Researcher: The target is a bacterial hydroxypyruvate isomerase, possibly just one domain of it. The site covers its N-terminal strand and nearby loops, and the binder is a 91-residue minibinder.

Target: MLRFSANLSMLFGEYDFLARFEKAAQCGFRGVEFMFPYDYDIEELKQVLASNKLEHTLHNLPAGDWAAGERGIACIPGREEEFRDGVAAAIRYARALGNKKINCLVGR

Starting binder: SNYRAKVTAYLDEDTGEVEVSATLYDADGDELASDTVYVYKDDYTSAMMDLLEDLVDENGIDFDVIEADAYLYDISGAPLANGPLITPFPN

In silico complex, binder last:
């Protein structure tokens, strides 16, 4: 039987982010992905994953100020420390949540 | 090499009807199978999963080697999401 991961950045947007995990589980998803978990405590994310029996399958590196239209900072001169801090944060979340895949938006 | 699938849903936002289609491709990129179902908007993600699972089972595909993308469009063909909605992943 196939297992499916729901992209919570695209699905269940009518719910607050943490509520989307239960909705995904109720729809039969066994995994979730999302772009930017960094405003949420790791322990809170671990609890919502565990209580819904979901695997975390992918998240993104921080991509700059998303609300201001930034779409990646990896190639932007002068933002190297911000990028390294973002990589460190992404790895910390991945290790804590059991995710093996981090996506990088390259930017321009 | 992995088998690939593409799943698309076309939502009529006025009626709430959704056309869900899935196509399965072999490792060379040739179509192996396809199917289409019609559901209402509350059921389209379940329909995407069920349709893909049915195609994979009917063709004897090993679940650990399939990669798939699922997309949502309106009836005119304009994307309603900025990327794939669901992805199969291995046990």

Modeller: All structures and outcomes here are computed, not measured. The binder's fifth strand pairs with the target backbone along R3, S5 and N7, while its first helix rests against target L2, F4, L11 and F29. Each candidate is compared with the parent, the best design so far.

Researcher: Would L52R/N91M count as affinity maturation?

Modeller: No, predicted affinity erodes sharply. In the parent, helix residue L52 touches target L2 and F4, and terminal N91 hydrogen-bonds to target R3. The candidate has no reliable pose. A charge against that nonpolar patch may be responsible, but the mutations aren't separated.

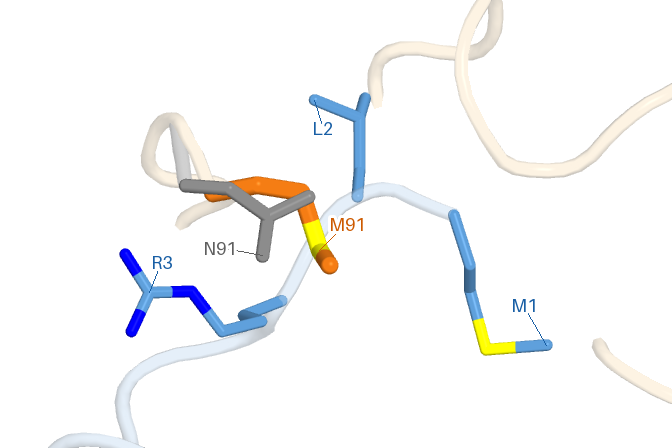
N91M beside target M1, L2 and R3, with the old side chain gray, the new one orange and target residues blue. Here and below, any dashes link polar atoms that lie close in one sampled model; a bond that most other predictions lack is treated as absent in the text.

Researcher: Would L85H help or hurt the interaction?

Modeller: It is predicted to hurt badly. Binder L85, on the pairing strand, shares a backbone hydrogen bond with target N7 and contacts M10 and L11. Histidine leaves the docking uncertain, probably because it is too polar for those greasy neighbours.

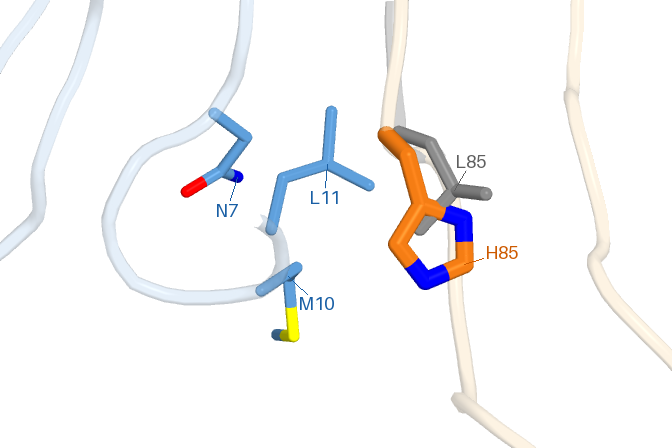
L85H with target N7, M10 and L11.

Researcher: With V65D, would the binder hold on more firmly?

Modeller: No, about as firmly in the model, so the parent stays. Neither residue at this loop position steadily touches the target, though binder L52 loses its contact with target L2.

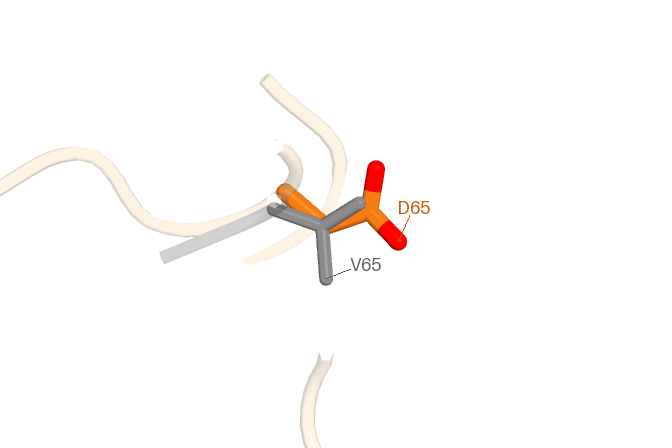
V65D, with no target residue close enough to draw.

Researcher: Might I86V/P90S bind more poorly?

Modeller: Yes, poorer binding is expected. The parent's strand residue I86 lies against target F4 and F29, and its loop residue P90 makes a backbone hydrogen bond to target R3. No dependable pose emerges. Valine may underfill the space, or serine may loosen the loop.

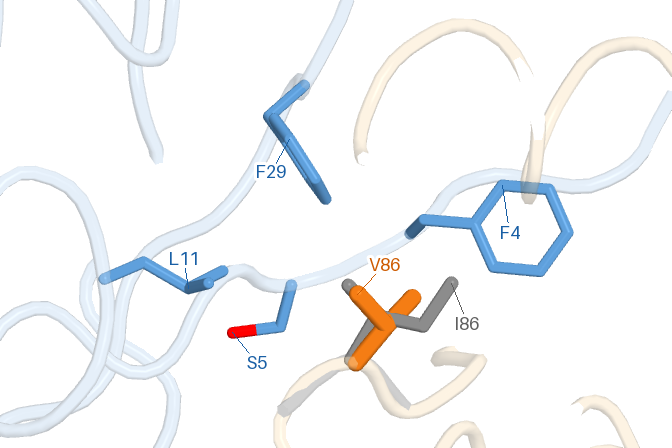
I86V with target F4, S5, L11 and F29.

Researcher: Does E53M impair binding?

Modeller: Yes, predicted binding is severely impaired. Binder E53, on the helix, only grazes target M1 and L2, yet the methionine variant cannot be placed confidently. Those contacts don't explain so large a loss.

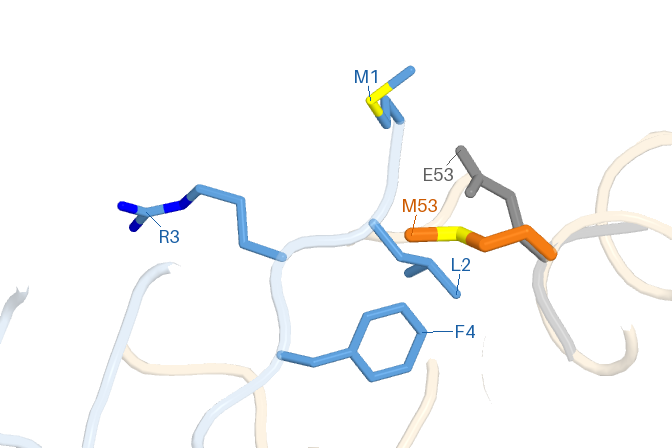
E53M laid onto the parent's pose, near target M1, L2, R3 and F4.

Researcher: Would M49H/F89Q mature affinity?

Modeller: No, computed affinity falls. The binder's helix residue M49 covers target F4 and F29. Its loop residue F89 pairs with the backbone of target R3 and nestles among R3, F4, S5, R30, G31, E55 and T57. Both replacements are more polar, and either could explain why the pose becomes uncertain.

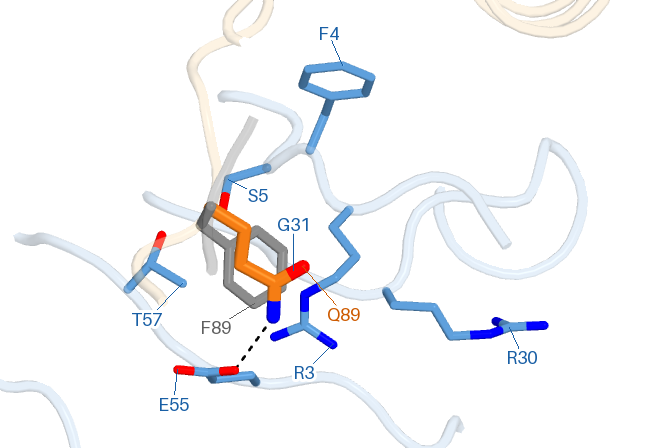
F89Q amid target R3, F4, S5, R30, G31, E55 and T57.

Researcher: Does T45F help or hurt?

Modeller: It hurts, by prediction. Binder T45 sits on the helix against target L11 and F29. Phenylalanine gives no trustworthy placement, perhaps because the ring is too large there.

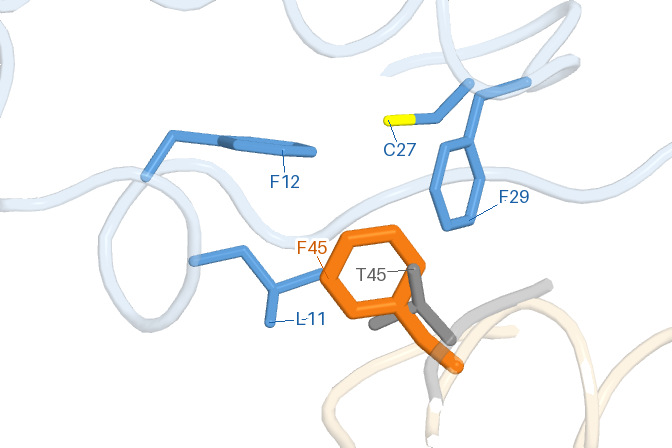
T45F near target L11, F12, C27 and F29.

Researcher: Would I86F give a firmer hold?

Modeller: Yes, the modelled hold is firmer, and this becomes the parent. Binder F86 keeps isoleucine's partners, target F4 and F29, although binder L85 loses target M10. The larger ring plausibly fills the space beside those two aromatics better.

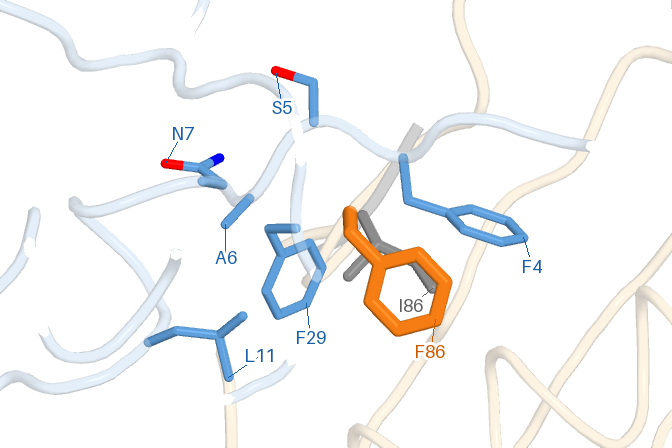
I86F with target F4, L11 and F29 among its neighbours.

Researcher: Might M49A weaken binding?

Modeller: Yes, much poorer binding is expected. Alanine removes most of the side chain reaching from the helix to target F4 and F29, and no reliable pose remains. That nonpolar reach appears necessary.

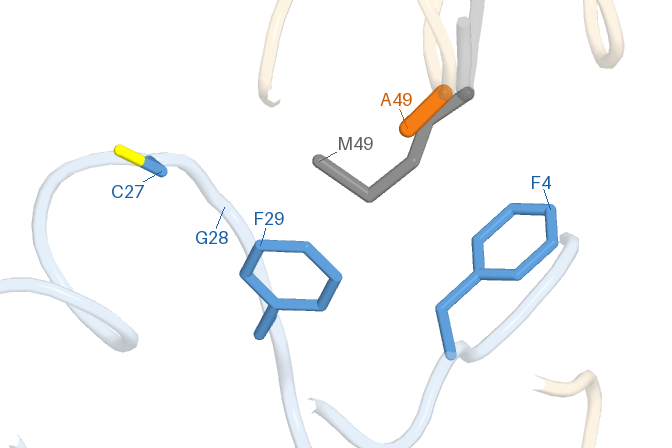
M49A facing target F4, C27, G28 and F29.

Researcher: Does L52F impair binding?

Modeller: Yes, greatly, according to the prediction. Phenylalanine touches target L2 and F4 just as leucine does, and binder A81 gains target M10. The contacts don't account for the drop, though the ring may fit awkwardly.

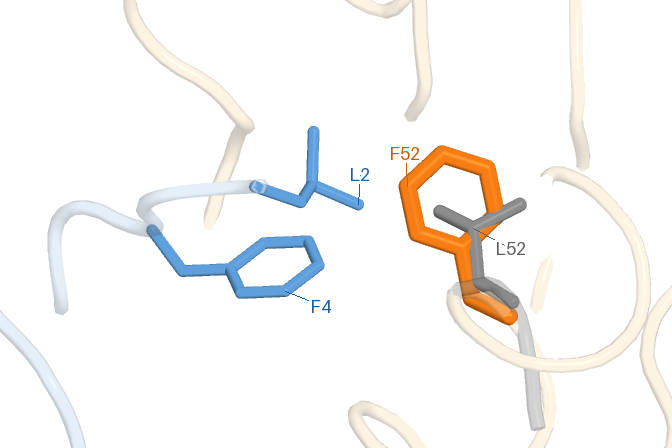
L52F beside target L2 and F4.

Researcher: Is F89H an affinity-maturing mutation?

Modeller: No, it erodes predicted affinity steeply. Binder F89's broad contact, spanning target R3, R30, E55 and their neighbours, gives way to uncertain docking. Despite those charged residues, a smaller polar ring seems a poor substitute, perhaps because their side chains also offer nonpolar surface.

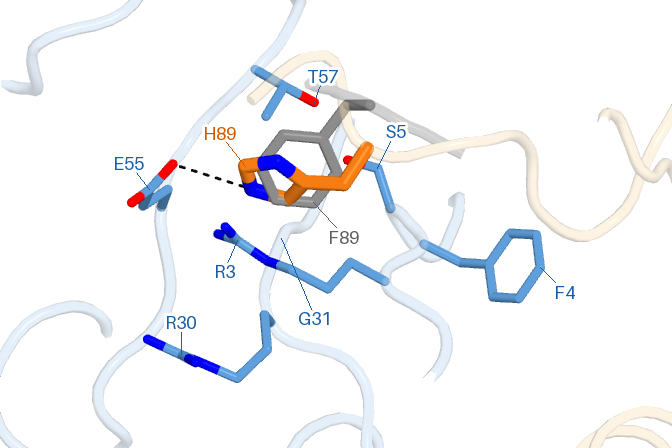
F89H among target R3, F4, S5, R30, G31, E55 and T57.

Researcher: Would F63K/L85Y help or hurt?

Modeller: It should hurt greatly, the model says. The parent's loop residue F63 meets target M1 and L2, while its L85 meets target N7 and L11. The candidate has no convincing pose. Lysine adds charge at a hydrophobic contact and tyrosine adds bulk, so either might be responsible.

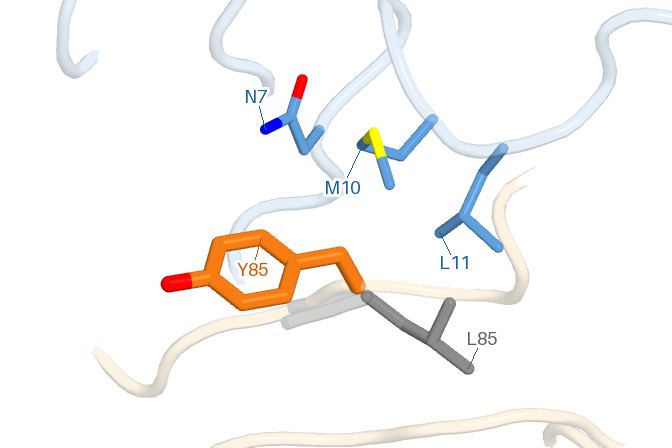
L85Y near target N7, M10 and L11.

Researcher: Would L85K/F86H grip the target more firmly?

Modeller: No, far less firmly, as computed. These adjacent strand positions cover target L11, F4 and F29 in the parent, and the candidate cannot be placed reliably. Making both polar probably spoils that hydrophobic packing.

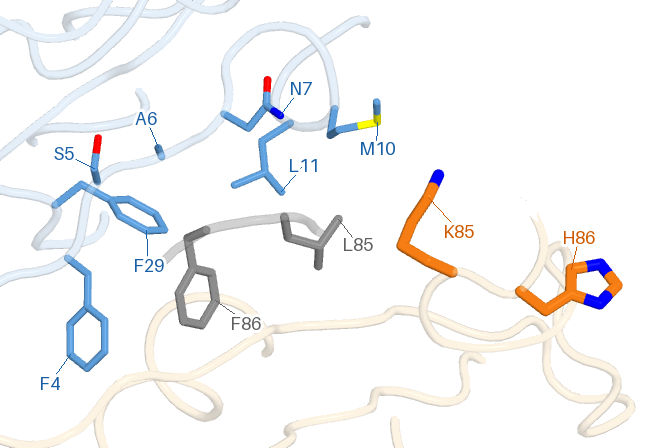
L85K/F86H laid onto the parent's pose, with target residues including F4, N7, L11 and F29.

Researcher: Might L52A bind more poorly?

Modeller: Yes, far poorer binding is expected. Alanine only brushes target L2 and F4, where leucine packs, and binder N82 loses target M10. Together with L52F, this suggests that leucine's size and shape both matter.

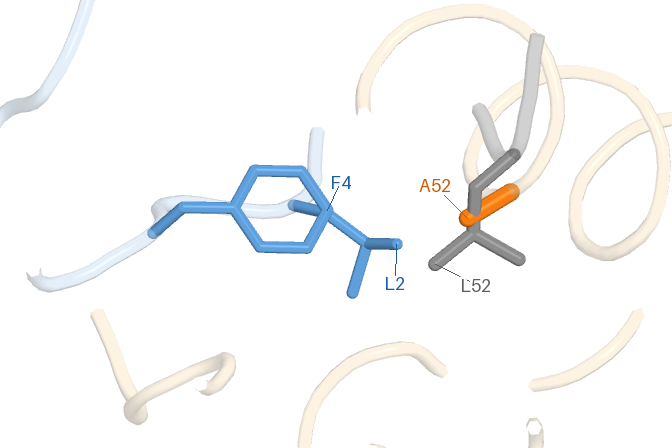
L52A opposite target L2 and F4.

Researcher: Does F63Y impair binding?

Modeller: No, it improves predicted binding and is carried forward. Tyrosine retains the contacts with target M1 and L2, while binder E53 and P88 now also lie against target L2. The loop keeps an aromatic ring, and the added hydroxyl may subtly shift how this end sits.

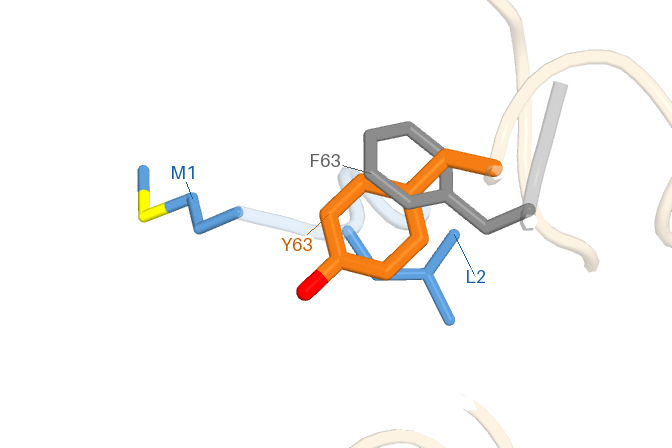
F63Y beside target M1 and L2.

Researcher: Would P88M mature affinity?

Modeller: No, modelled affinity declines. At this strand position, methionine touches target L2 and F4 as proline does, but binder L52 loses target L2. The longer side chain may disturb nearby packing.

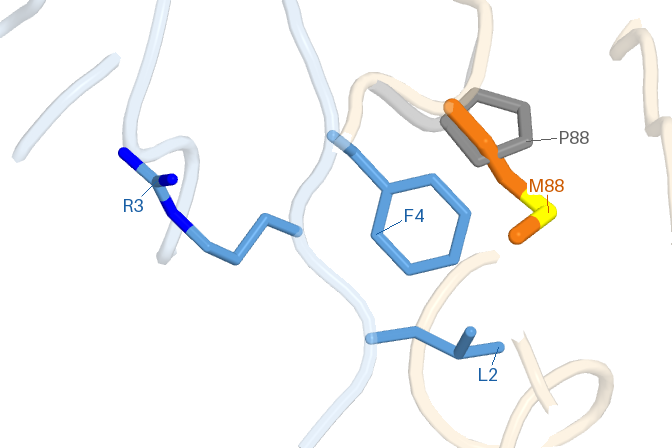
P88M with target L2, R3 and F4.

Researcher: Would N82D/P88V help or hurt?

Modeller: It helps in the prediction and becomes the parent. Binder loop position 82 still touches target M10, and binder V88 keeps target F4 but gives up L2. Binder T87 gains a hydrogen bond to target E33, while binder L52 loses target F4. Valine's preference for strands may contribute, but neither mutation can be credited alone.

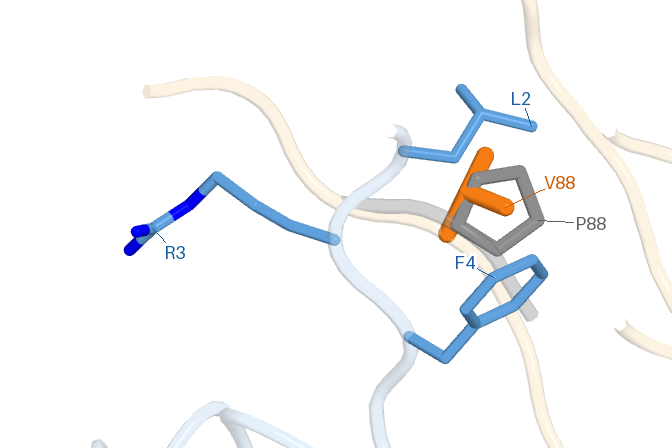
P88V with target L2, R3 and F4.

Researcher: With Y10I, would the hold be firmer?

Modeller: No, it is predicted to be about the same, and the parent stays. Neither side chain at this position on the binder's first strand makes steady target contact.

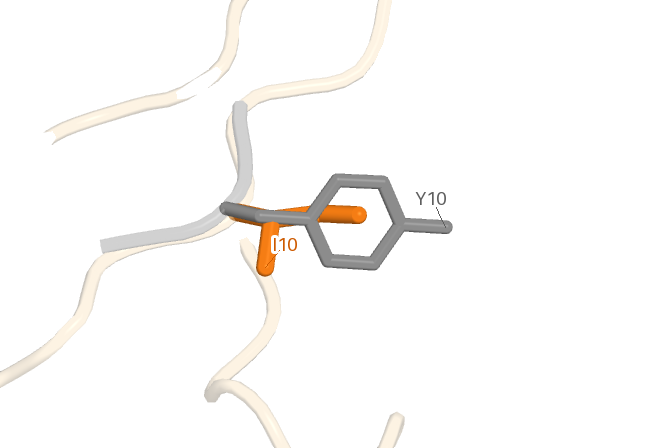
Y10I, with no target residue near enough to show.

Researcher: Might F86E bind more poorly?

Modeller: Yes, much poorer binding is expected. Glutamate replaces the ring lying against target F4 and F29, leaving no dependable pose. Burying a charge among aromatics is probably costly.

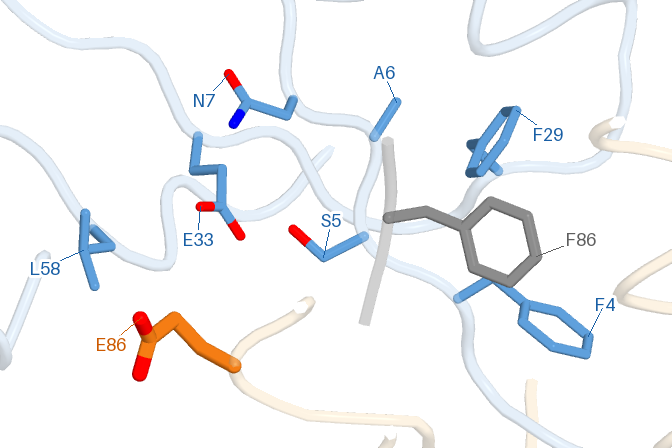
F86E laid onto the parent's pose, with target residues including F4, F29 and E33.

Researcher: Which design is best overall?

Modeller: The one carrying F63Y/N82D/I86F/P88V, which has a confidently modelled interface and is predicted to bind far better than the start.

Final binder: SNYRAKVTAYLDEDTGEVEVSATLYDADGDELASDTVYVYKDDYTSAMMDLLEDLVDENGIDYDVIEADAYLYDISGAPLADGPLFTVFPN

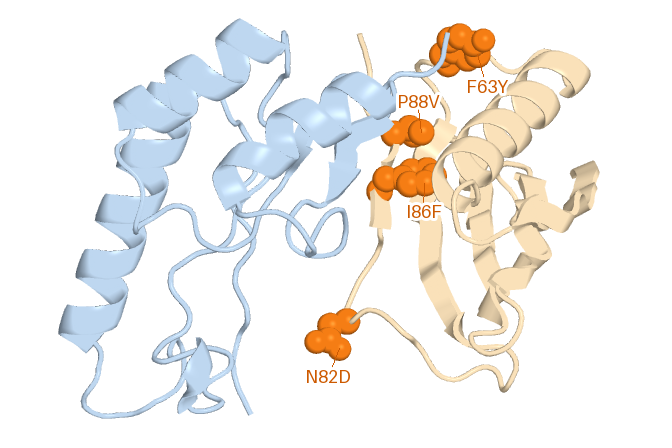
The final complex, with the target pale blue, the binder pale orange and side chains that differ from the start as orange spheres.

Researcher: What does this target want from a binder?

Modeller: The predictions favor backbone pairing from binder positions 85, 87 and 89 to target N7, S5 and R3, with hydrophobic cover over target L2, F4, L11 and F29. On the binder, that means phenylalanine at 86 and 89, leucine at 52 and 85, methionine's reach at 49 and tyrosine at 63. They also favor keeping binder T45 and E53, and taking D82 and V88 together.

They disfavor charged or histidine replacements at the hydrophobic contacts, and trimming 49 or 52 to alanine. Extra bulk needs the right place: it is favored at 86, but phenylalanine at 45 or 52 and methionine at 88 all lower predicted binding.